Researcher: The target is an M15 family metallopeptidase from an Armatimonadota bacterium: MSASKAGLDPEFVKKLNRFEEALAKQDIKVVMTCGYRSLEEQNKLYAKGRTAPGSIVTNARGGYSWHNWGLAADYAFIINGKVTWNGPWDIFGKVAASCGLEWGGGWKKFKDRPHVQWTKGQTLAQMRAAKRARQ

The starting antibody Fv, numbered sequentially along each chain, is: VH: QVQLVQSGAEVKKPGSSVKVSCKASGYTFTDYDIHWVRQAPGQGLEWMGIITLDYSNTYYNQRFKGRVTITADESTSTAYMELSSLRSEDTAVYYCARTSDFHPFIAYWGQGTLVTVSS VL: DIVMTQTPLSLSVTPGQPASISCRSSQSLLDDEFGPSLHWYLQKPGQSPQLLIYKVFNQGSGVPDRFSGSGSGTDFTLKISRVEAEDVGVYYCMQSHSKLNTFGQGTKLEIK

Here is the predicted structure of the unmutated complex.
């Protein structure tokens, strides 16, 4: 399964393309599994198992995920033609850093090895505040 | 830091009820769901139920046949689990637990409350 | 209810050696948008359970890199590359795919 880069910040997409190319040069194949998710889409997911039917799938309301701002992407490896999360994460993280991306596998709390992001030194709260000011 | 502090151990007679409290601190209480899990002596973990963010929605393990009620009091940041019509097999340690910051799986556990049901 | 079955139920390991614990679900735990909802917990002697691995592959807070998870669909594995004395306890898998969460029966890990 491959997610679209539609909705991602254009400069972030450039970093992701460099990242994917750099991994490919080391014979590491990846696929993007998650990219952009709108605020409305995130809120609908947040509602599942809370105010709407289904299982609880996220604790993030709209605007509380970097995916909502087009500045995060999740990946998996392709090994022997199959999508897998069992792969060379240390190399993945080093290459992400070399491309100016923050790697979730390097976090001290709740590592997220598939996750890369580019926050530009901003917080999610700042992103939400800036959106409200434009309305 | 996230803390879940539970009420003290209780000894109950069969047929009575118990209400265990779980005081939350270190975060905004209403932002995260609370689970209840129990563990009989020498046994594994058994999921009992959950109360969601707005405290208007609960889901229960049907094995308790309507004997369990989970509630919360936002003003005191405290969740409660009440188990009625107690039986000797309800003797267990009862845990409250909170989900992770961003994902809906149990990440933080209270210290547990021993409930002993004996005549 | 989704039934979670762990094997083995008991495991005795020499320090420094690897360990592997299997968990099987009675139905697929795969979600197209969120990946597999299978998690691992460790309960050390006399302690509350603690999160170890979430969504099959992801380490919880403060969990050493020697712990890893794998699997898909219905078959999942927790691996410890080099067992240490502090790893003693009971390991549980748990699914959150259904509204009604369920745990495996637990695997007790002891040091030889």

Where do they meet?

Modeller: Mostly on the target's loops, around Arg50, Ser55 to Arg61, and Phe110, with light chain contacts extending to the target's strand at Trp85. Every structure and verdict on binding here comes from calculation, not measurement.

Researcher: What does the first step, heavy I50M, do?

Modeller: Predicted affinity is about the same. In CDR-H2, isoleucine only grazes target Ile56, while the longer methionine rests against it. The added contact brings no clear benefit, and the start remains the running best.

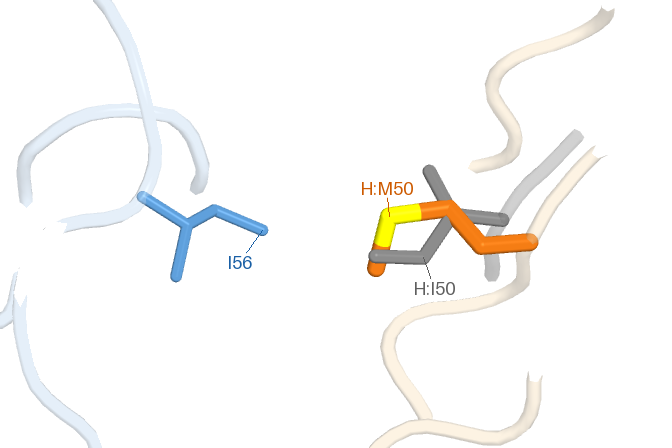
Heavy I50M beside target Ile56, with the old side chain gray, the new one orange and target residues blue. These views use one predicted model apiece and draw its polar contacts as dashes; the discussion ignores those that don't recur across predictions.

Researcher: And heavy T52L+D54L, in the same loop?

Modeller: The calculation has no real preference, so neither is kept. Heavy Leu52 lies against target Arg50 as threonine does, and heavy Leu54 reaches target Tyr46, whereas the aspartate has no steady partner. Extra hydrophobic surface seems to add little here.

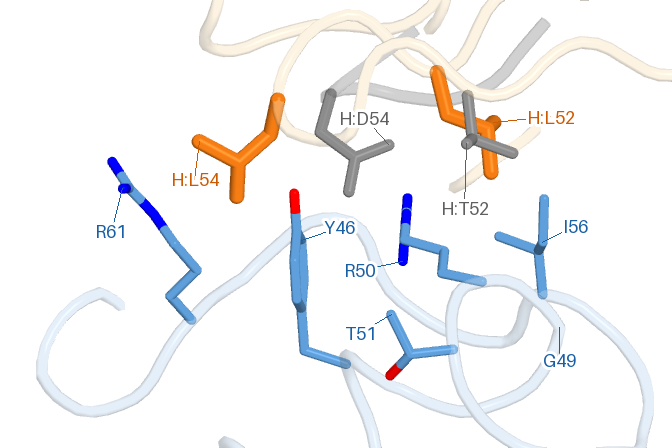
Heavy T52L+D54L near target Tyr46, Arg50 and Arg61.

Researcher: What about heavy S100H, in CDR-H3?

Modeller: The modelled interaction is essentially unchanged, and serine stays. Both residues touch target Phe110 and hydrogen-bond to target Asn59 through their backbone, which may explain the indifference to this swap.

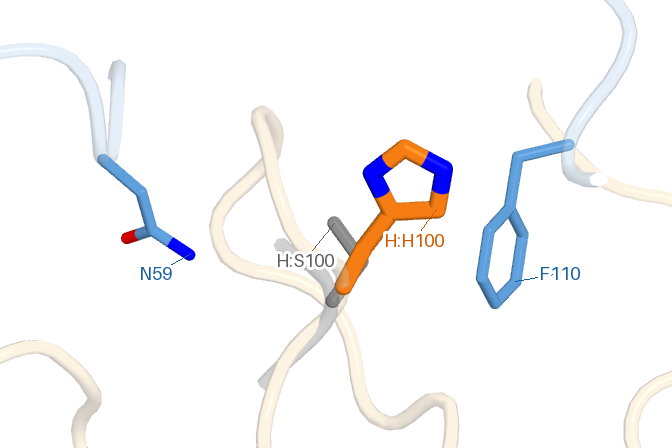
Heavy S100H with target Asn59 and Phe110.

Researcher: How does heavy D33Y fare?

Modeller: It is strongly disfavored by the calculation and is dropped. Heavy Asp33, in CDR-H1, forms a salt bridge with target Arg50. Tyrosine removes the charge and adds bulk, but the variant has no reliable structure, so either explanation is conjecture.

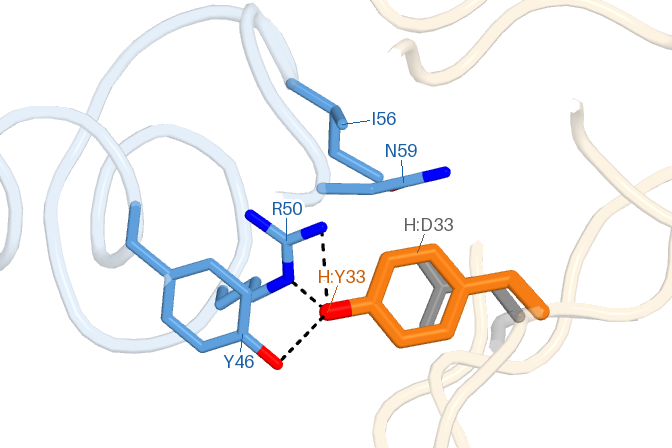
Heavy D33Y with target Tyr46, Arg50, Ile56 and Asn59.

Researcher: What happens with light D32F+K99R?

Modeller: Predicted affinity is far higher, and this becomes the running best. In CDR-L1, Asp32 hardly reaches target Met1, whereas phenylalanine settles against target Met1, Val31, Thr33 and Val83, a largely nonpolar patch suited to an aromatic ring. In CDR-L3, lysine skims target Gly54 and Ser55, while arginine lies against target Gly49. Elsewhere, heavy Asp101 gains a salt bridge to target Lys109. The ring plausibly contributes, but this step cannot separate the two mutations.

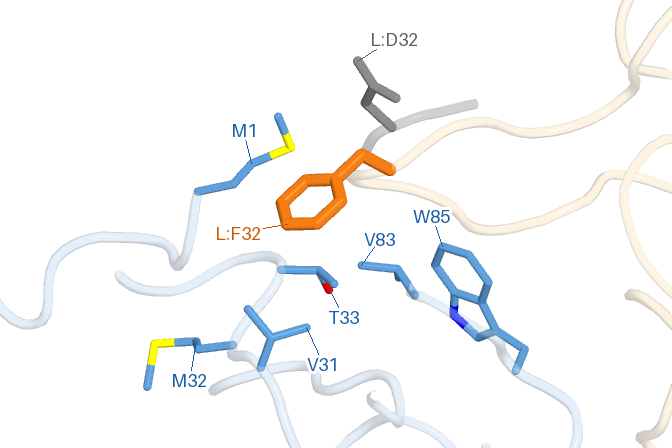
Light D32F near target Met1, Val31, Thr33 and Val83, with the old binder laid onto the new pose.

Researcher: And nearby, light F34V?

Modeller: The modelled interaction gets much weaker, so phenylalanine stays. Its ring spans target Leu45 and Val57, while valine scarcely reaches Val57. The salt bridge from heavy Asp31 to target Arg61 also goes. This position appears to need reach as well as hydrophobicity.

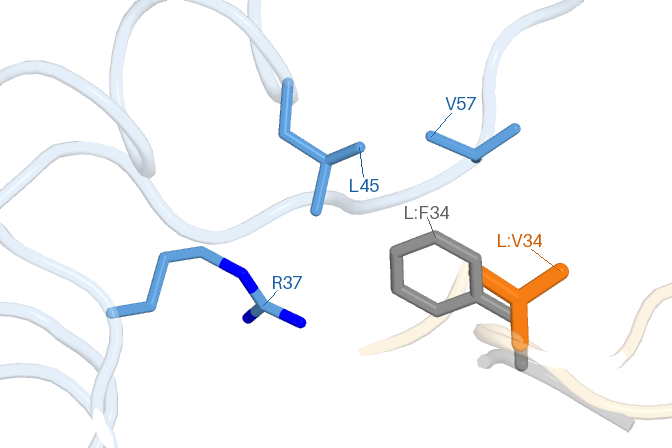
Light F34V with target Arg37, Leu45 and Val57.

Researcher: What comes of heavy D54N+P104R?

Modeller: Predicted affinity is far lower, and the pair is discarded. In the running best, heavy Asp54 hydrogen-bonds to target Tyr46 and pairs with target Arg61, while heavy Pro104 sits on target Ile56 and Val57. Losing an acid could hurt, as could pushing a long, charged side chain onto nonpolar residues. No trustworthy structure emerges to settle which.

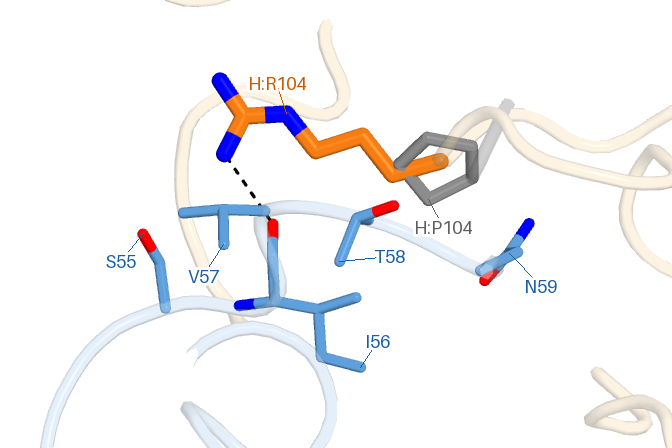
Heavy P104R beside target Ser55 through Asn59.

Researcher: What about light F57I, in CDR-L2?

Modeller: It is strongly favored by the calculation and joins the running best. Both side chains contact target Trp85, Trp89, Arg113 and Pro114, and the backbone hydrogen bond to Arg113 persists. Heavy Asp31 loses its salt bridge to target Arg61. The contacts do not explain the gain, though a compact, branched residue may fit this surface more comfortably.

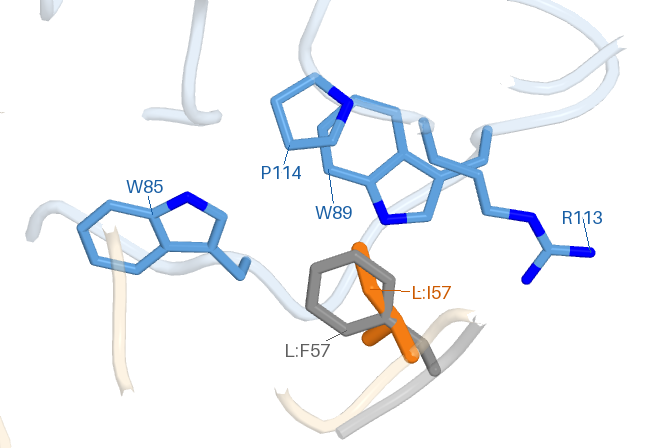
Light F57I among target Trp85, Trp89, Arg113 and Pro114.

Researcher: And light S98A+R99G?

Modeller: The modelled interaction gets weaker, so neither is carried forward. Light residue 98 only brushes target Ser55 either way. Glycine gives up arginine's contact with target Gly49 and its backbone hydrogen bond to Ser55, and light His97 loses its own bond to that serine. A more flexible CDR-L3 may be responsible.

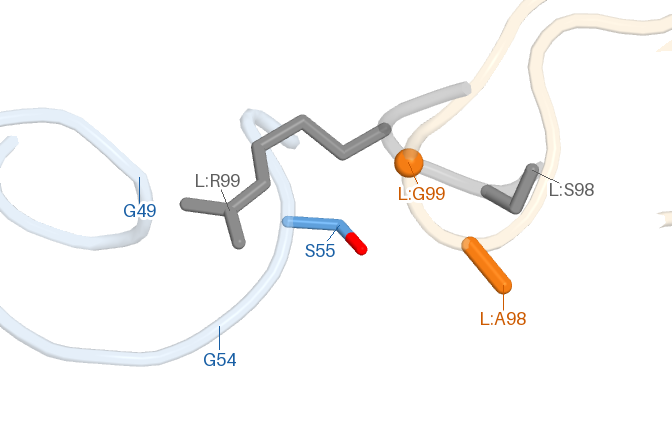
Light S98A+R99G with target Gly49, Gly54 and Ser55.

Researcher: How does heavy D33Y + light F34T compare?

Modeller: Predicted affinity is much lower, and the running best stands. Heavy Tyr33 touches target Arg50 and Ile56, but offers Arg50 a hydrogen bond in place of the salt bridge. Light Thr34 loses the ring's hold on target Leu45 and Val57. Given the earlier single mutations at these positions, both probably contribute.

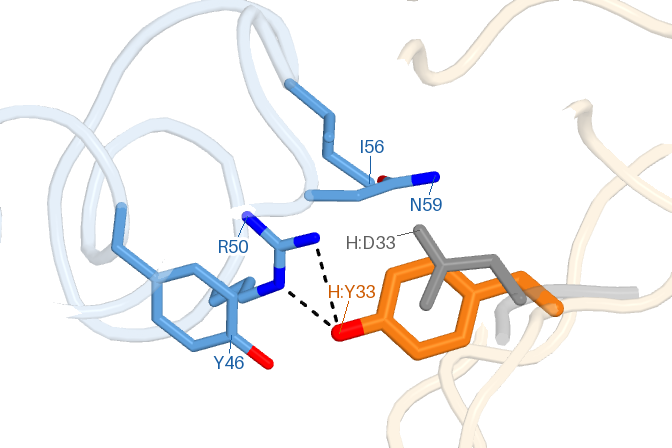
Heavy D33Y near target Tyr46, Arg50, Ile56 and Asn59.

Researcher: What does heavy Y108L + light F32Y do?

Modeller: The pair is disfavored by the calculation and set aside. Heavy Tyr108 hydrogen-bonds to target Lys109 and leans on target Phe110, while leucine makes no lasting contact. Heavy Phe105 and Ala107 also let go of Phe110. Light Tyr32 retains only target Val83, perhaps because its hydroxyl suits the nonpolar patch poorly. Either mutation could account for the decline.

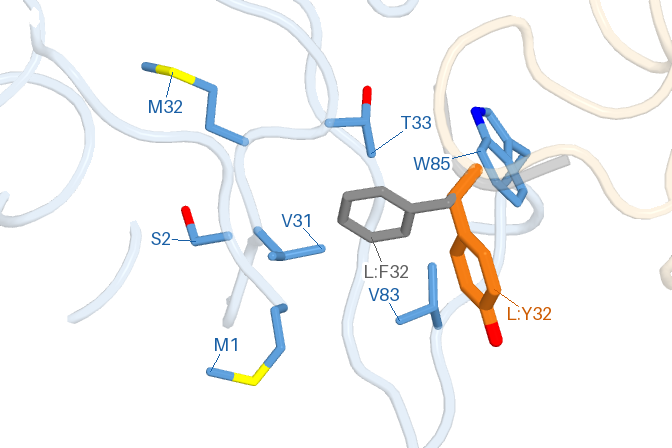
Light F32Y with target Met1, Val31, Thr33 and Val83.

Researcher: And heavy D33Q + light R99T?

Modeller: Predicted affinity holds roughly level, leaving the running best unchanged. Heavy Gln33 trades the salt bridge with target Arg50 for a hydrogen bond to target Asn59, and heavy Asp54 pairs with Arg50 instead. Light Thr99 leaves target Gly49, keeps the backbone bond to target Ser55, and both touches and hydrogen-bonds to target Ile56. These exchanges may compensate for one another, so heavy Asp33 is replaceable, at least in this combination.

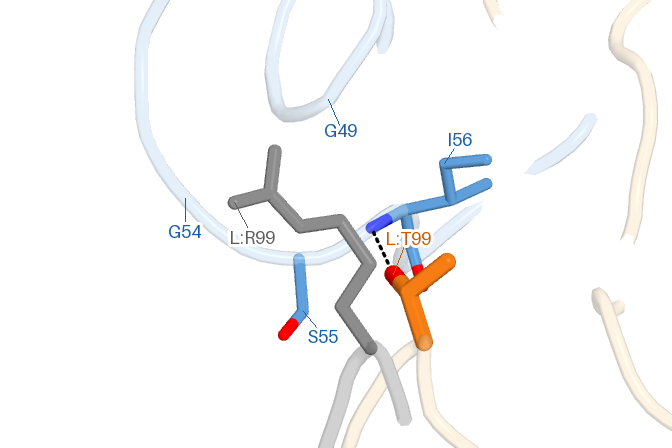
Light R99T with target Gly49, Gly54, Ser55 and Ile56.

Researcher: What about light F32N+S61E?

Modeller: The modelled interaction gets weaker, and both are dropped. Light Asn32 keeps only target Met1 from the patch that phenylalanine covers. Light Ser61 grazes target Lys108, whereas glutamate contacts target Lys109 without a salt bridge. Lost nonpolar packing is the likelier cause, though it is not isolated.

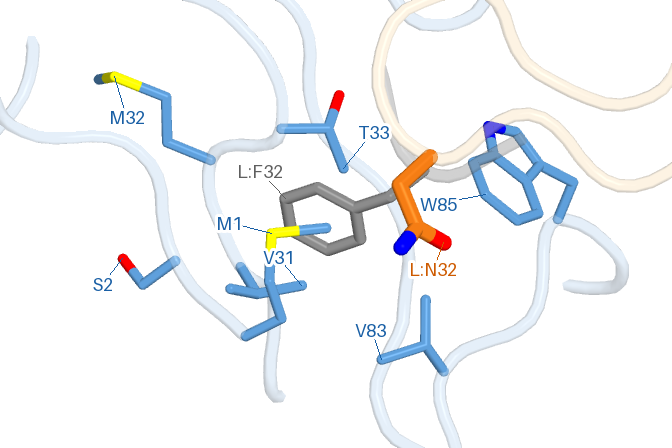
Light F32N near target Met1, Val31, Thr33 and Val83.

Researcher: How does light G35P fare?

Modeller: Predicted affinity is lower, so glycine stays. Proline rests on target Trp85 and Pro114, where glycine hardly meets Trp85. However, light Leu30 loses Trp85, and light Phe32 loses target Met1 and Val31. Proline's restricted backbone probably reshapes CDR-L1 at its neighbours' expense.

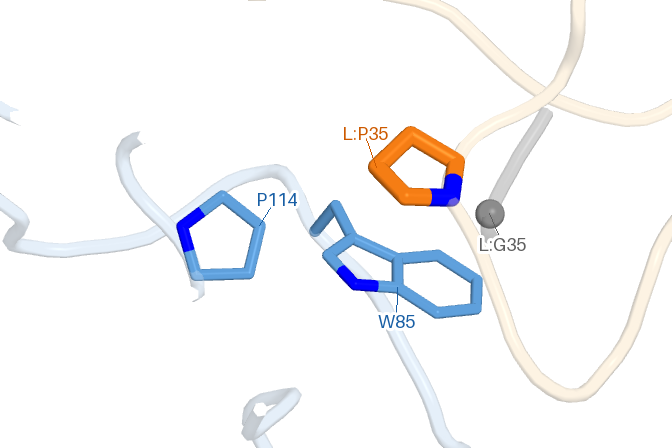
Light G35P beside target Trp85 and Pro114.

Researcher: And heavy T52N+D101P?

Modeller: The modelled interaction gets stronger, making this the running best. Heavy Asn52 contacts target Arg50 as threonine does. Heavy Pro101 stays on target Phe110 but gives up aspartate's salt bridge to target Lys109. Meanwhile, heavy His103 exchanges its backbone bond to target Asn59 for a hydrogen bond to target Asp112, and light Arg99 gains one to the backbone of Arg50. Proline may steady a useful CDR-H3 shape, but neither mutation can be credited alone.

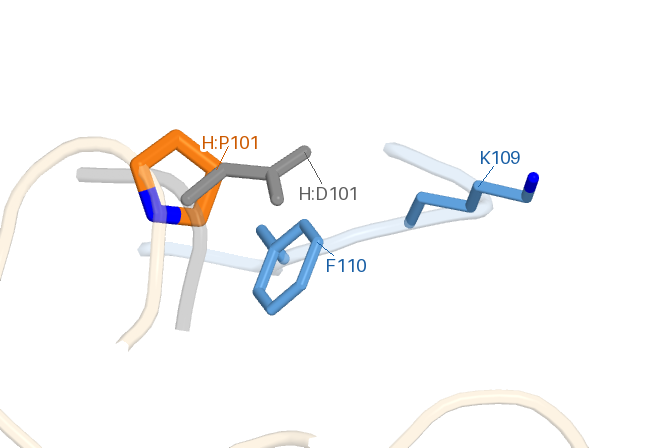
Heavy D101P with target Lys109 and Phe110.

Researcher: Which design is best overall?

Modeller: The one carrying heavy T52N+D101P and light D32F+F57I+K99R. Its interface is confidently modelled, and its predicted affinity is far higher than the start's. Its sequence is: VH: QVQLVQSGAEVKKPGSSVKVSCKASGYTFTDYDIHWVRQAPGQGLEWMGIINLDYSNTYYNQRFKGRVTITADESTSTAYMELSSLRSEDTAVYYCARTSPFHPFIAYWGQGTLVTVSS VL: DIVMTQTPLSLSVTPGQPASISCRSSQSLLDFEFGPSLHWYLQKPGQSPQLLIYKVINQGSGVPDRFSGSGSGTDFTLKISRVEAEDVGVYYCMQSHSRLNTFGQGTKLEIK

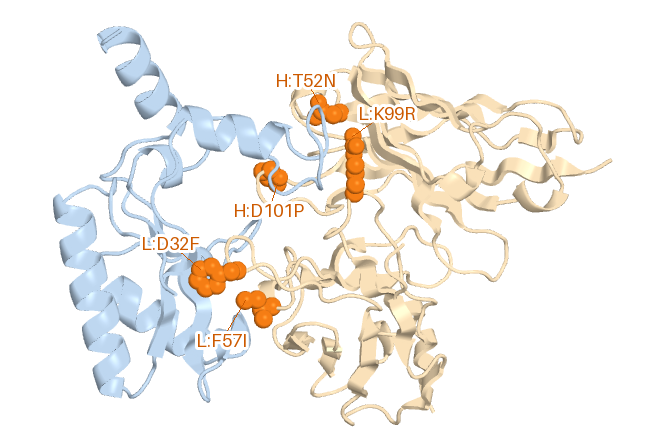
The whole final complex, with the target pale blue, the binder pale orange and side chains that differ from the start as orange spheres.

Researcher: So what does this target want from a binder?

Modeller: On the light chain, the predictions favor nonpolar side chains of the appropriate shape: Phe32 on the patch around target Val31 and Val83, Phe34 across target Leu45 and Val57, and Ile57 against target Trp89 and Pro114. They also favor keeping the backbone bonds from light residues 97 and 99 to target Ser55.

On the heavy chain, the favored design places acids at 31, 33 and 54, facing target Arg50 and Arg61. Its CDR-H3 hydrogen-bonds to target Asn59, sets Pro104 on target Ile56 and Val57, and gathers Pro101, Phe105 and Tyr108 around target Phe110.

The predictions argue against tyrosine at heavy 33, small residues at light 34 and proline at light 35. From paired mutations only, they also caution against polar groups at light 32, glycine at light 99, arginine at heavy 104 and leucine at heavy 108.